Q: The target is bacterial PurS, a subunit of phosphoribosylformylglycinamidine synthase.

Target sequence: MKKAFVKVMLKEEVLDSQGKAVLSVLKSSGYNNVKDVRIGKYIELTIDLDILNKSAEGKTYTMEEEIEEISGKILSNPLIEEFNIEIKNKK

Starting nanobody, numbered sequentially along the chain: QVQLVESGGGSVQAGGSLRLSCVASGDTSDVLTMGWFRQAPGKEREGVAALRTASGRTYYADSVKGRFTVSLDNAKNTVYLQMNSLKPEDTALYYCAASRYISRRVFDQGIYNYWGQGTQVTVSA

The predicted pose of the binder on its target:
């Protein structure tokens, strides 16, 4: 099994209303030194390397290409979000 | 940790060519993206070319498309930047960089975890 980590955040120019709500609560609770809050998703994928996937055309992508495709098409909305992928190797 | 050492810089006249090399050493197993950046005097550092280590997919800044080629020799852990048809505006300190991330913003310096010291390229008119 191998793990991939996908961090999904709203693009910097996109309003983060959930982050603003959390910031408001922090200020009302006395944490006035916090000046901004942005909230995203941190997604862990557990991947079984013994199972091979093929596209409808029969092609096999590298694991990295597949995770990038999943991240862009399924795990994020590319109009308003960015993603970063990290893949842990045992070294 | 990953160590990056650039070489191949020098002085050349406009229209000439240079080939930069970047040797990566250490634990490179987690490196997913390699990039070349440059910084001209008085300017911000900017992305030039990048490459995904697994797929070999390449990315170029518009200013260098068709003139520069990035490539990877996995056996030598070496990334190359072939620079053809050089112009005086290509004069800069060129940095090799490596990232543990795959990102759509391939020239965002913030995704790059490791940087070389740079190699100077000077193109005279």
């Amino acid at each position: 099994m191998k793990k991939a980590f996908v961090k999904v955040m709203l693009k910097e120019e996109v309003l983060d209303s959930q982050g603003k709500a959390v910031l408001s609560v922090l200020k009302s609770s006395g944490y006035n030194n916090v000046k901004d809050v942005r909230i995203g998703k941190y997604i862990e994928l557990t991947i079984d390397l013994d199972i091979l996937n093929k596209s409808a055309e029969g092609k096999t992508y590298t694991m990295e290409e597949e995770i990038e495709e999943i991240s862009g098409k399924i795990l994020s909305n590319p109009l308003i979000e960015e993603f970063n992928i990290e893949i842990k190797n045992k070294k | 940790q990953v160590q990056l050492v650039e070489s191949g810089g020098g002085s050349v006249q406009a229209g000439g060519s240079l080939r930069l090399s970047c040797v990566a050493s250490g634990d490179t197993s987690d490196v997913l993206t390699m990039g070349w950046f440059r910084q001209a005097p008085g300017k911000e550092r900017e992305g030039v070319a990048a490459l995904r280590t697994a797929s070999g997919r390449t990315y170029y800044a518009d200013s260098v498309k068709g003139r520069f080629t990035v490539s990877l020799d996995n056996a030598k852990n070496t990334v190359y930047l072939q620079m053809n048809s050089l112009k005086p505006e290509d004069t800069a300190l060129y940095y090799c960089a490596a990232s543990r991330y795959i990102s759509r913003r391939v020239f965002d310096q913030g995704i790059y975890n490791y940087w070389g010291q740079g190699t100077q390229v000077t193109v005279s008119a």

A: The structures and outcomes discussed here are computed predictions, judged at the binding interface, rather than measurements.

Q: What does R104S do in the binder's CDR3?

A: The modelled interface improves. Arg104 only rests against the target's Phe83, on a strand. Ser104 keeps that contact and hydrogen-bonds to the Phe83 backbone through both its own backbone and its hydroxyl. The binder's Ser103 also bonds there, and its Arg100 is no longer near the like-charged target Lys88. A small polar residue probably lets the loop settle against the strand. This becomes the parent sequence.

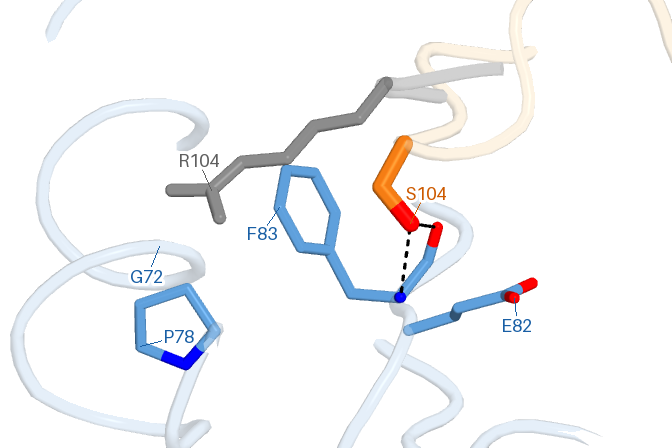
R104S near target Glu82 and Phe83, with the old side chain gray, the new one orange and target residues blue. Throughout, dashed lines are the polar contacts of just the one model drawn; the discussion ignores those that don't recur across predictions.

Q: What about I111Q, further along CDR3?

A: The ranking hardly moves. Ile111 grazes the target's Asn84, and glutamine's amide makes a hydrogen bond to it, but the binder's Ser103 loses its bond to the Phe83 backbone. The two may cancel, and Ile111 stays.

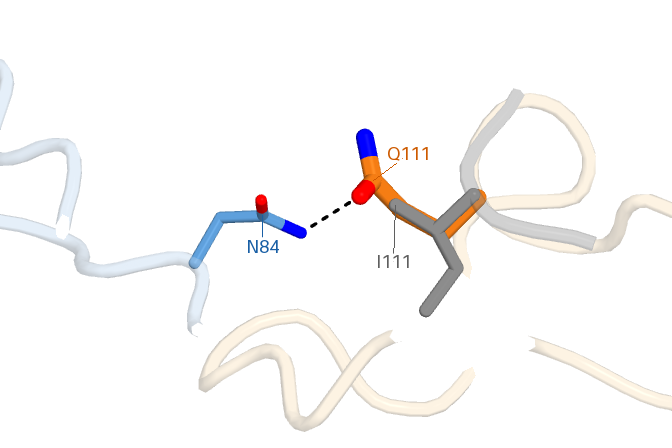
I111Q beside target Asn84.

Q: Suppose S55G in CDR2 comes with Y101I and R105S in CDR3?

A: This mutant ranks higher. Gly55 largely gives up serine's contact with the target's helical Glu65. Ile101 touches only Asn84, where tyrosine lay across Asn84, Ile85 and Glu86. Ser105 replaces arginine's packing and salt bridge to Glu82 with a hydrogen bond. Smaller side chains may fit more easily, though no single substitution can take the credit. All three enter the parent sequence.

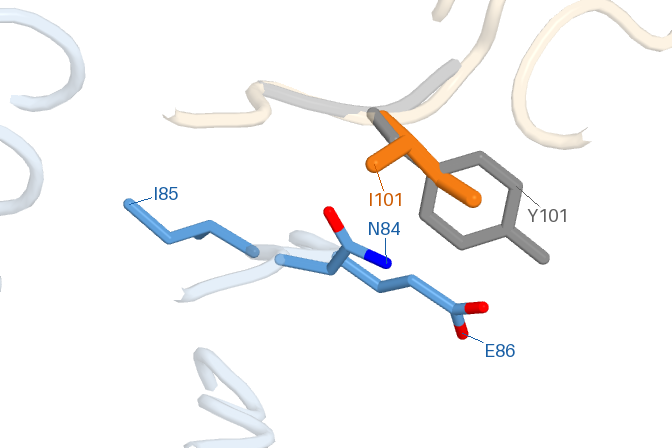
Y101I with target Asn84, Ile85 and Glu86.

Q: And R100K, in CDR3?

A: The modelled interface is essentially unchanged. In this parent sequence Arg100 only brushes the target's Ile85 and Glu86, and lysine, also positive, brushes just Ile85. Little seems to depend on either, so Arg100 remains.

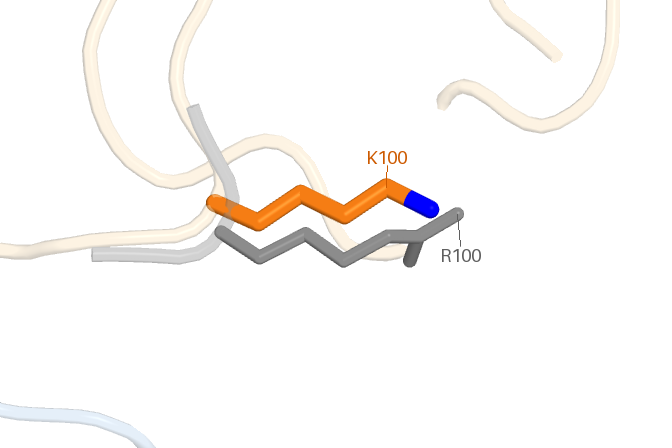
R100K, with no target residue near enough to draw.

Q: How does S104L fare?

A: It ranks far lower. The mutant cannot be placed reliably on the target, so its contacts are unknown. Leucine is bulkier than serine and lacks the hydroxyl that bonds to the target's Phe83 backbone, either of which could matter. Ser104 is kept.

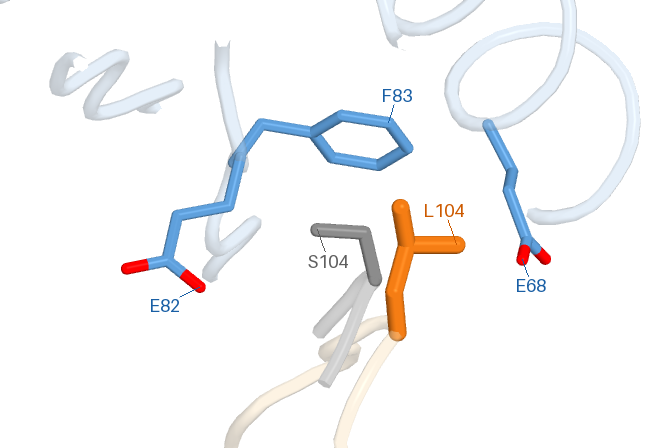
S104L with target Glu68, Glu82 and Phe83.

Q: What happens with I101W?

A: The modelled interface deteriorates sharply. Tryptophan spreads over the target's Asn84, Ile85 and Glu86, as the original tyrosine does, while isoleucine meets only Asn84. The contacts alone do not explain the loss, though a large ring might disturb how the loop sits. Ile101 stays.

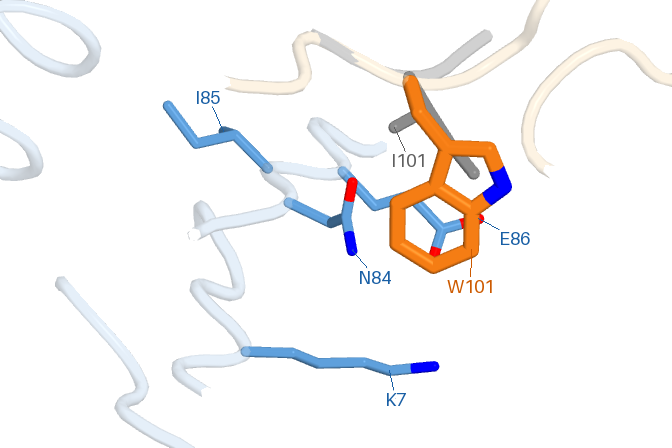
I101W with target Lys7, Asn84, Ile85 and Glu86.

Q: What is the effect of S104D?

A: The mutant ranks lower. Aspartate preserves serine's hydrogen bonds to the target's Phe83 backbone, but it also presses against Glu82, putting two negative charges together. Repulsion is the likely cost, and the parent sequence retains serine.

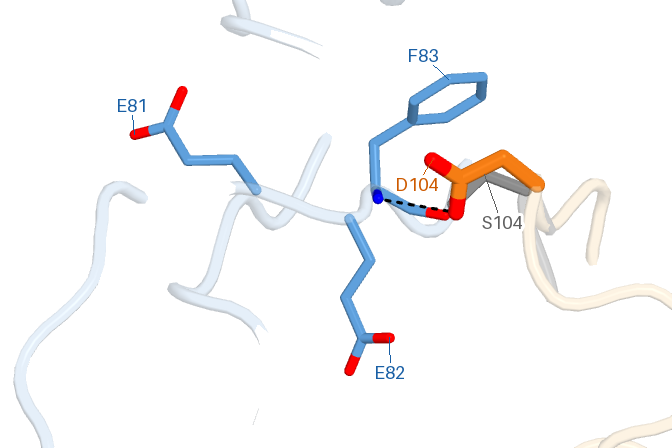
S104D with target Glu81, Glu82 and Phe83.

Q: Over in CDR1, what does L32Y do?

A: It improves the modelled interface. Leu32 contacts only the target's Ile87. Tyrosine holds on to that and also reaches Glu64, so its longer, flat side chain appears to span the gap between strand and helix. Tyr32 joins the parent sequence.

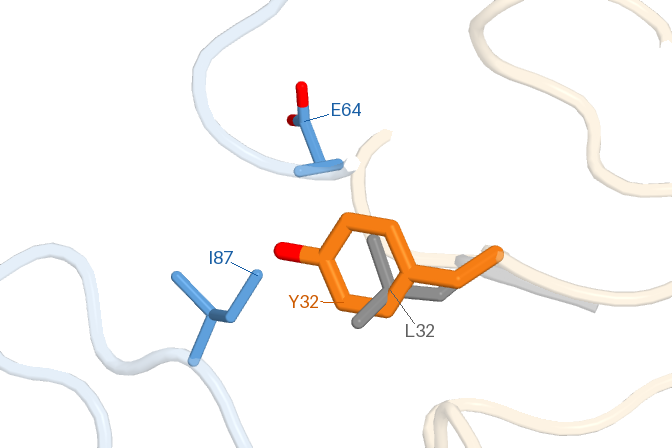
L32Y with target Glu64 and Ile87.

Q: With Tyr32 in place, what comes of S104L?

A: Again the ranking falls steeply, and no dependable bound arrangement emerges. The added CDR1 contact apparently cannot make up for replacing the serine at the target's Phe83, so Ser104 stays.

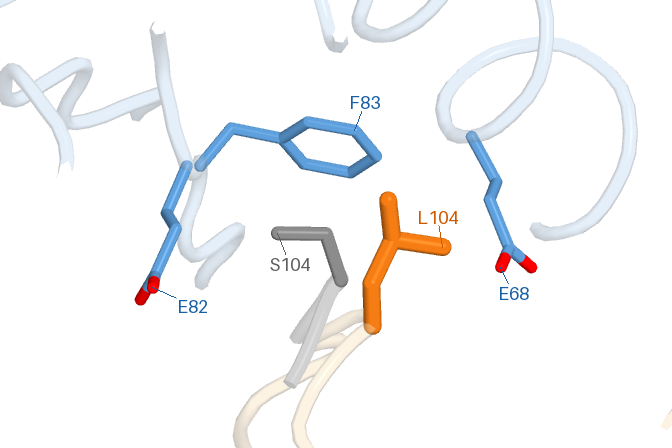
S104L in the Tyr32 background, with target Glu68, Glu82 and Phe83.

Q: What about R52F in CDR2?

A: There is a large deterioration in the modelled interface. Arg52 forms a salt bridge with Glu68 on the target's helix, whereas phenylalanine can only lie against it. The binder's Arg57 picks up a salt bridge to Glu68, yet the mutant still suffers, which suggests that the charge is best supplied from position 52. Arginine is retained.

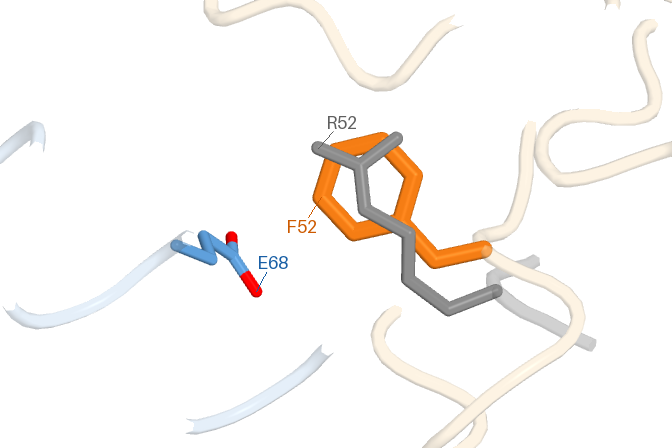
R52F beside target Glu68.

Q: How do R52T, S103T and S105R do together?

A: They rank far below the parent sequence. Thr52 touches and hydrogen-bonds to the target's Glu68, and the binder's Gly55 backbone bonds to it too, but the salt bridge is gone. Thr103 keeps serine's bond to Asn84, adding packing there and a bond to the Phe83 backbone. Arg105 restores the salt bridge to Glu82. Losing the charge at 52 may outweigh these gains, but the effects cannot be separated. None is kept.

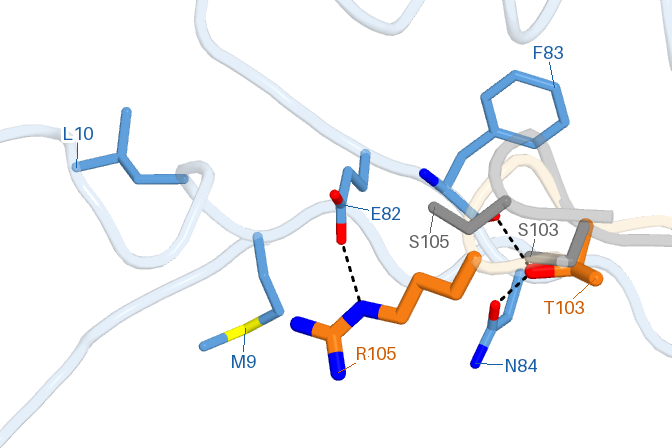
S103T and S105R with target Glu82, Phe83 and Asn84.

Q: And I101G, I102G and S104R, all in CDR3?

A: The modelled interface deteriorates greatly, with no trustworthy placement of the binder. In the parent sequence, Ile101 touches the target's Asn84, Ile102 nestles against Glu64, Glu68 and Ile85, and Ser104 bonds to Phe83. Two glycines plausibly remove packing and loosen the loop, although arginine may share the blame. The set is discarded.

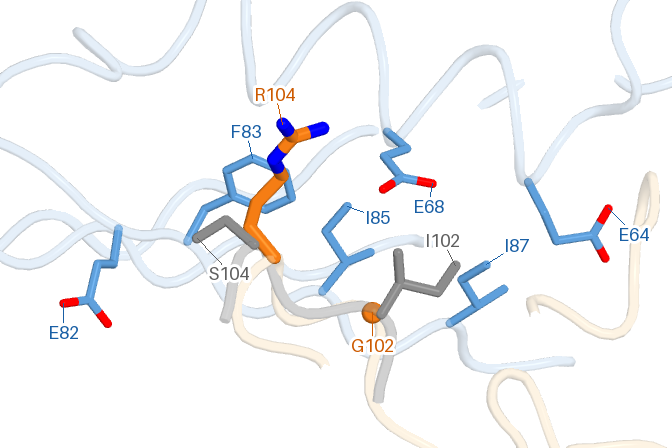
I102G and S104R laid onto the parent sequence's pose, with target Glu64, Glu68, Phe83 and Ile85.

Q: What does I102L do?

A: It ranks lower. Leucine maintains the backbone hydrogen bond with the target's Ile85 and the packing on Ile85 and Glu64, but loses Glu68. The two side chains are isomers, so isoleucine's branching close to the backbone probably fits better between helix and strand. Ile102 remains.

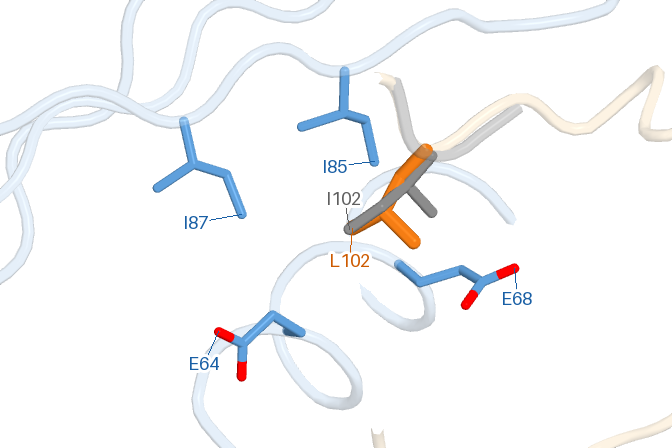
I102L with target Glu64, Glu68, Ile85 and Ile87.

Q: And I102G alone?

A: That mutant ranks much lower. The backbone bond with the target's Ile85 survives, but all of this position's packing disappears. The binder's Tyr32 gains contact with Ile85 and a bond to the Glu64 backbone, seemingly too little to replace a well-fitted hydrophobic side chain. Isoleucine is kept.

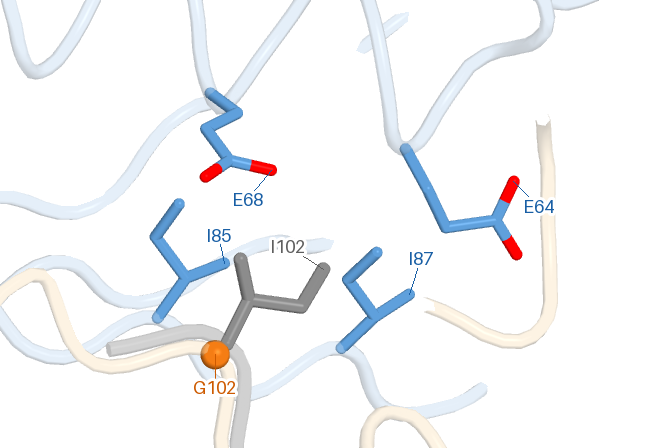
I102G with target Glu64, Glu68, Ile85 and Ile87.

Q: What if R52L and Y59G in CDR2 accompany S103G?

A: The modelled interface deteriorates badly. Leu52 scarcely meets the target's Glu68, whose salt bridge passes to the binder's Arg57. Gly59 loses tyrosine's faint contact with Glu68, and Gly103 loses the hydrogen bond to Asn84, merely skimming it and Phe83. The result fits a need for charge at 52, without isolating it. The parent sequence stands.

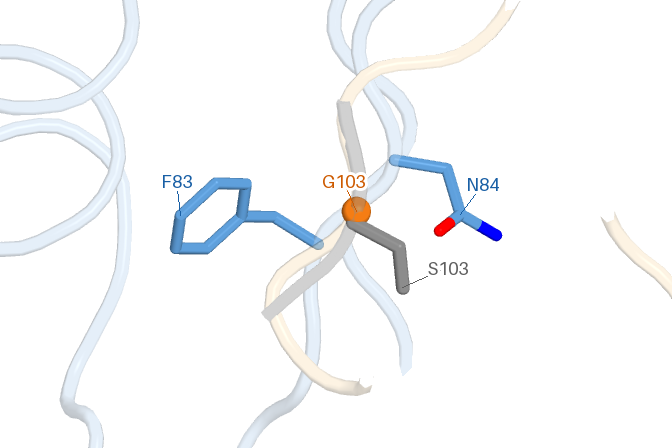
S103G with target Phe83 and Asn84.

Q: How does S103H compare?

A: It comes out lower in the ranking. Histidine leans on the target's Glu82 and Asn84 without making serine's hydrogen bond to Asn84, and the binder's Ile101 loses contact with that residue too. The ring may be too large to let the loop lie close. Ser103 stays.

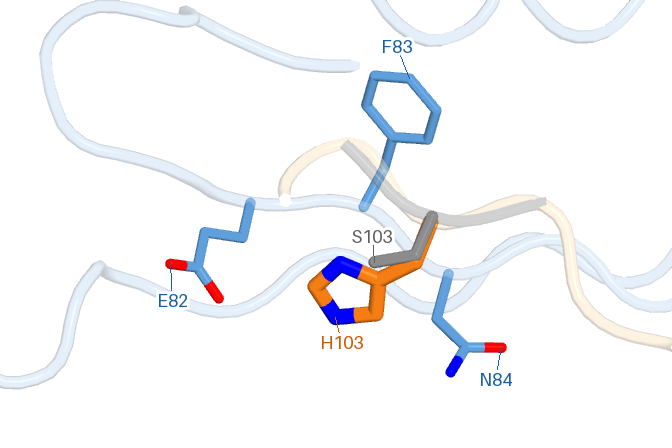
S103H with target Glu82, Phe83 and Asn84.

Q: What follows from Y32L, S104R and D108N together?

A: The modelled interface deteriorates. Leu32 retains the target's Ile87 but gives up Glu64. Arg104 keeps the backbone pairing with Phe83 and extends to Ser76, Pro78, Glu81 and Glu82, without serine's side-chain bond to Phe83. The binder's Ser105 gains a backbone bond to Glu82, while CDR3 position 108 makes no lasting contact as either residue. Undoing two earlier gains is the likely cause, and none of the three is adopted.

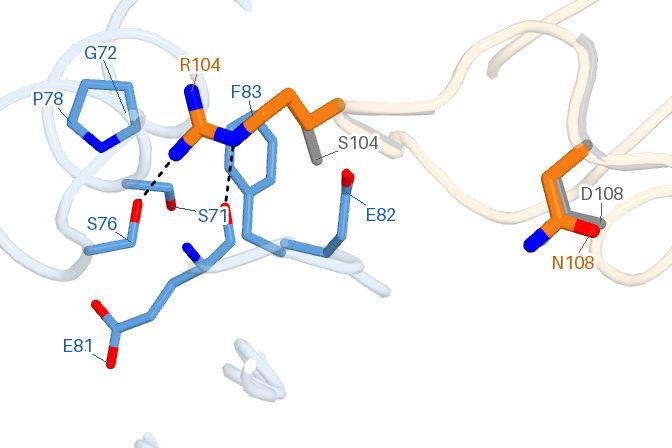
S104R and D108N with target Ser76, Pro78, Glu81, Glu82 and Phe83.

Q: What about R52K?

A: It ranks about level with the parent sequence. Lysine preserves the salt bridge to the target's Glu68 and packs against it. Set beside the uncharged replacements, this suggests that positive charge matters more than arginine's particular shape. Arg52 is left in place.

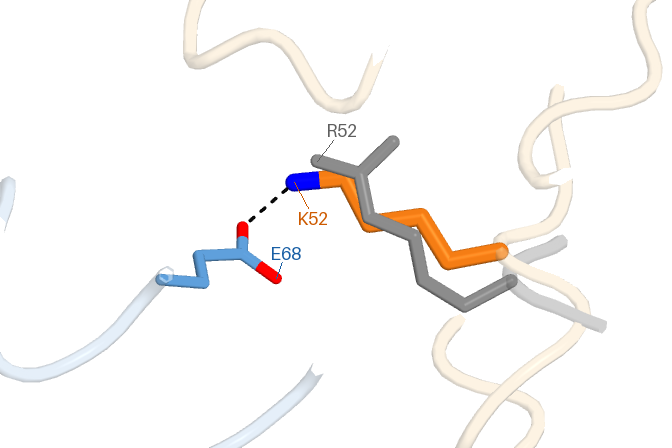
R52K beside target Glu68.

Q: And S104R by itself?

A: The mutant ranks lower. Arginine keeps the backbone pairing with the target's Phe83, packs against it and Pro78, and hydrogen-bonds to Ser76 and the Glu81 backbone. Serine's short bond to the Phe83 backbone is lost, however, and holding a long, flexible side chain in place may cost more than the new contacts return. Ser104 stays.

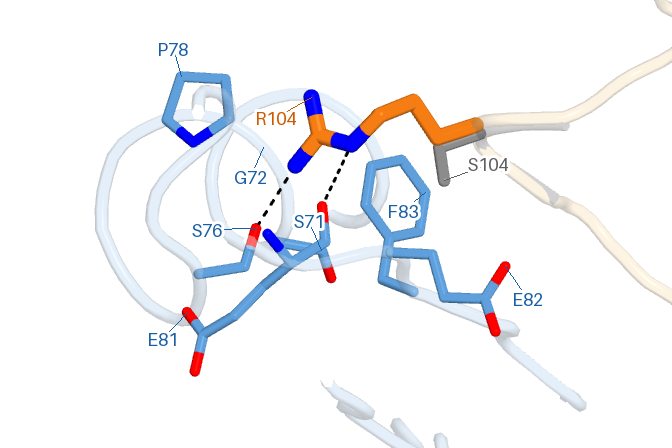
S104R with target Ser76, Pro78, Glu81 and Phe83.

Q: Which design is best overall?

A: The one carrying L32Y, S55G, Y101I, R104S and R105S. It ranks far higher than the starting nanobody, and its interface is predicted with moderate confidence.

Its sequence: QVQLVESGGGSVQAGGSLRLSCVASGDTSDVYTMGWFRQAPGKEREGVAALRTAGGRTYYADSVKGRFTVSLDNAKNTVYLQMNSLKPEDTALYYCAASRIISSSVFDQGIYNYWGQGTQVTVSA

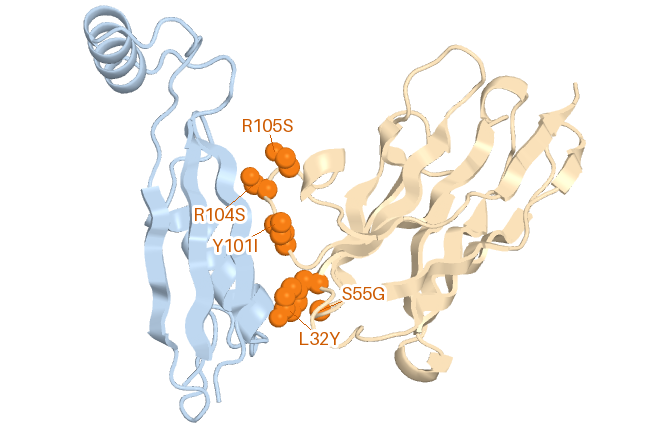
The whole final complex, with the target pale blue, the binder pale orange and side chains that differ from the start as orange spheres.

Q: What does this target want from a binder?

A: The predictions favor a CDR3 lying close along the target's strand from Glu82 to Ile85, with backbone hydrogen bonds from binder positions 102 and 104. Isoleucine suits 102, where it also meets the acidic helix. Small, neutral serines suit 103 and 104, bonding to Asn84 and Phe83. Ile101 and Ser105 fit alongside, though their benefit appears only as part of a group.

Beyond that loop, the predictions favor arginine or lysine at binder position 52 for the target's Glu68, and tyrosine at 32 to span Glu64 and Ile87. They disfavor removing the charge at 52, tryptophan at 101, leucine or glycine at 102, histidine at 103, and bulky or charged residues at 104. Along this strand, a close fit appears to count for more than additional contacts.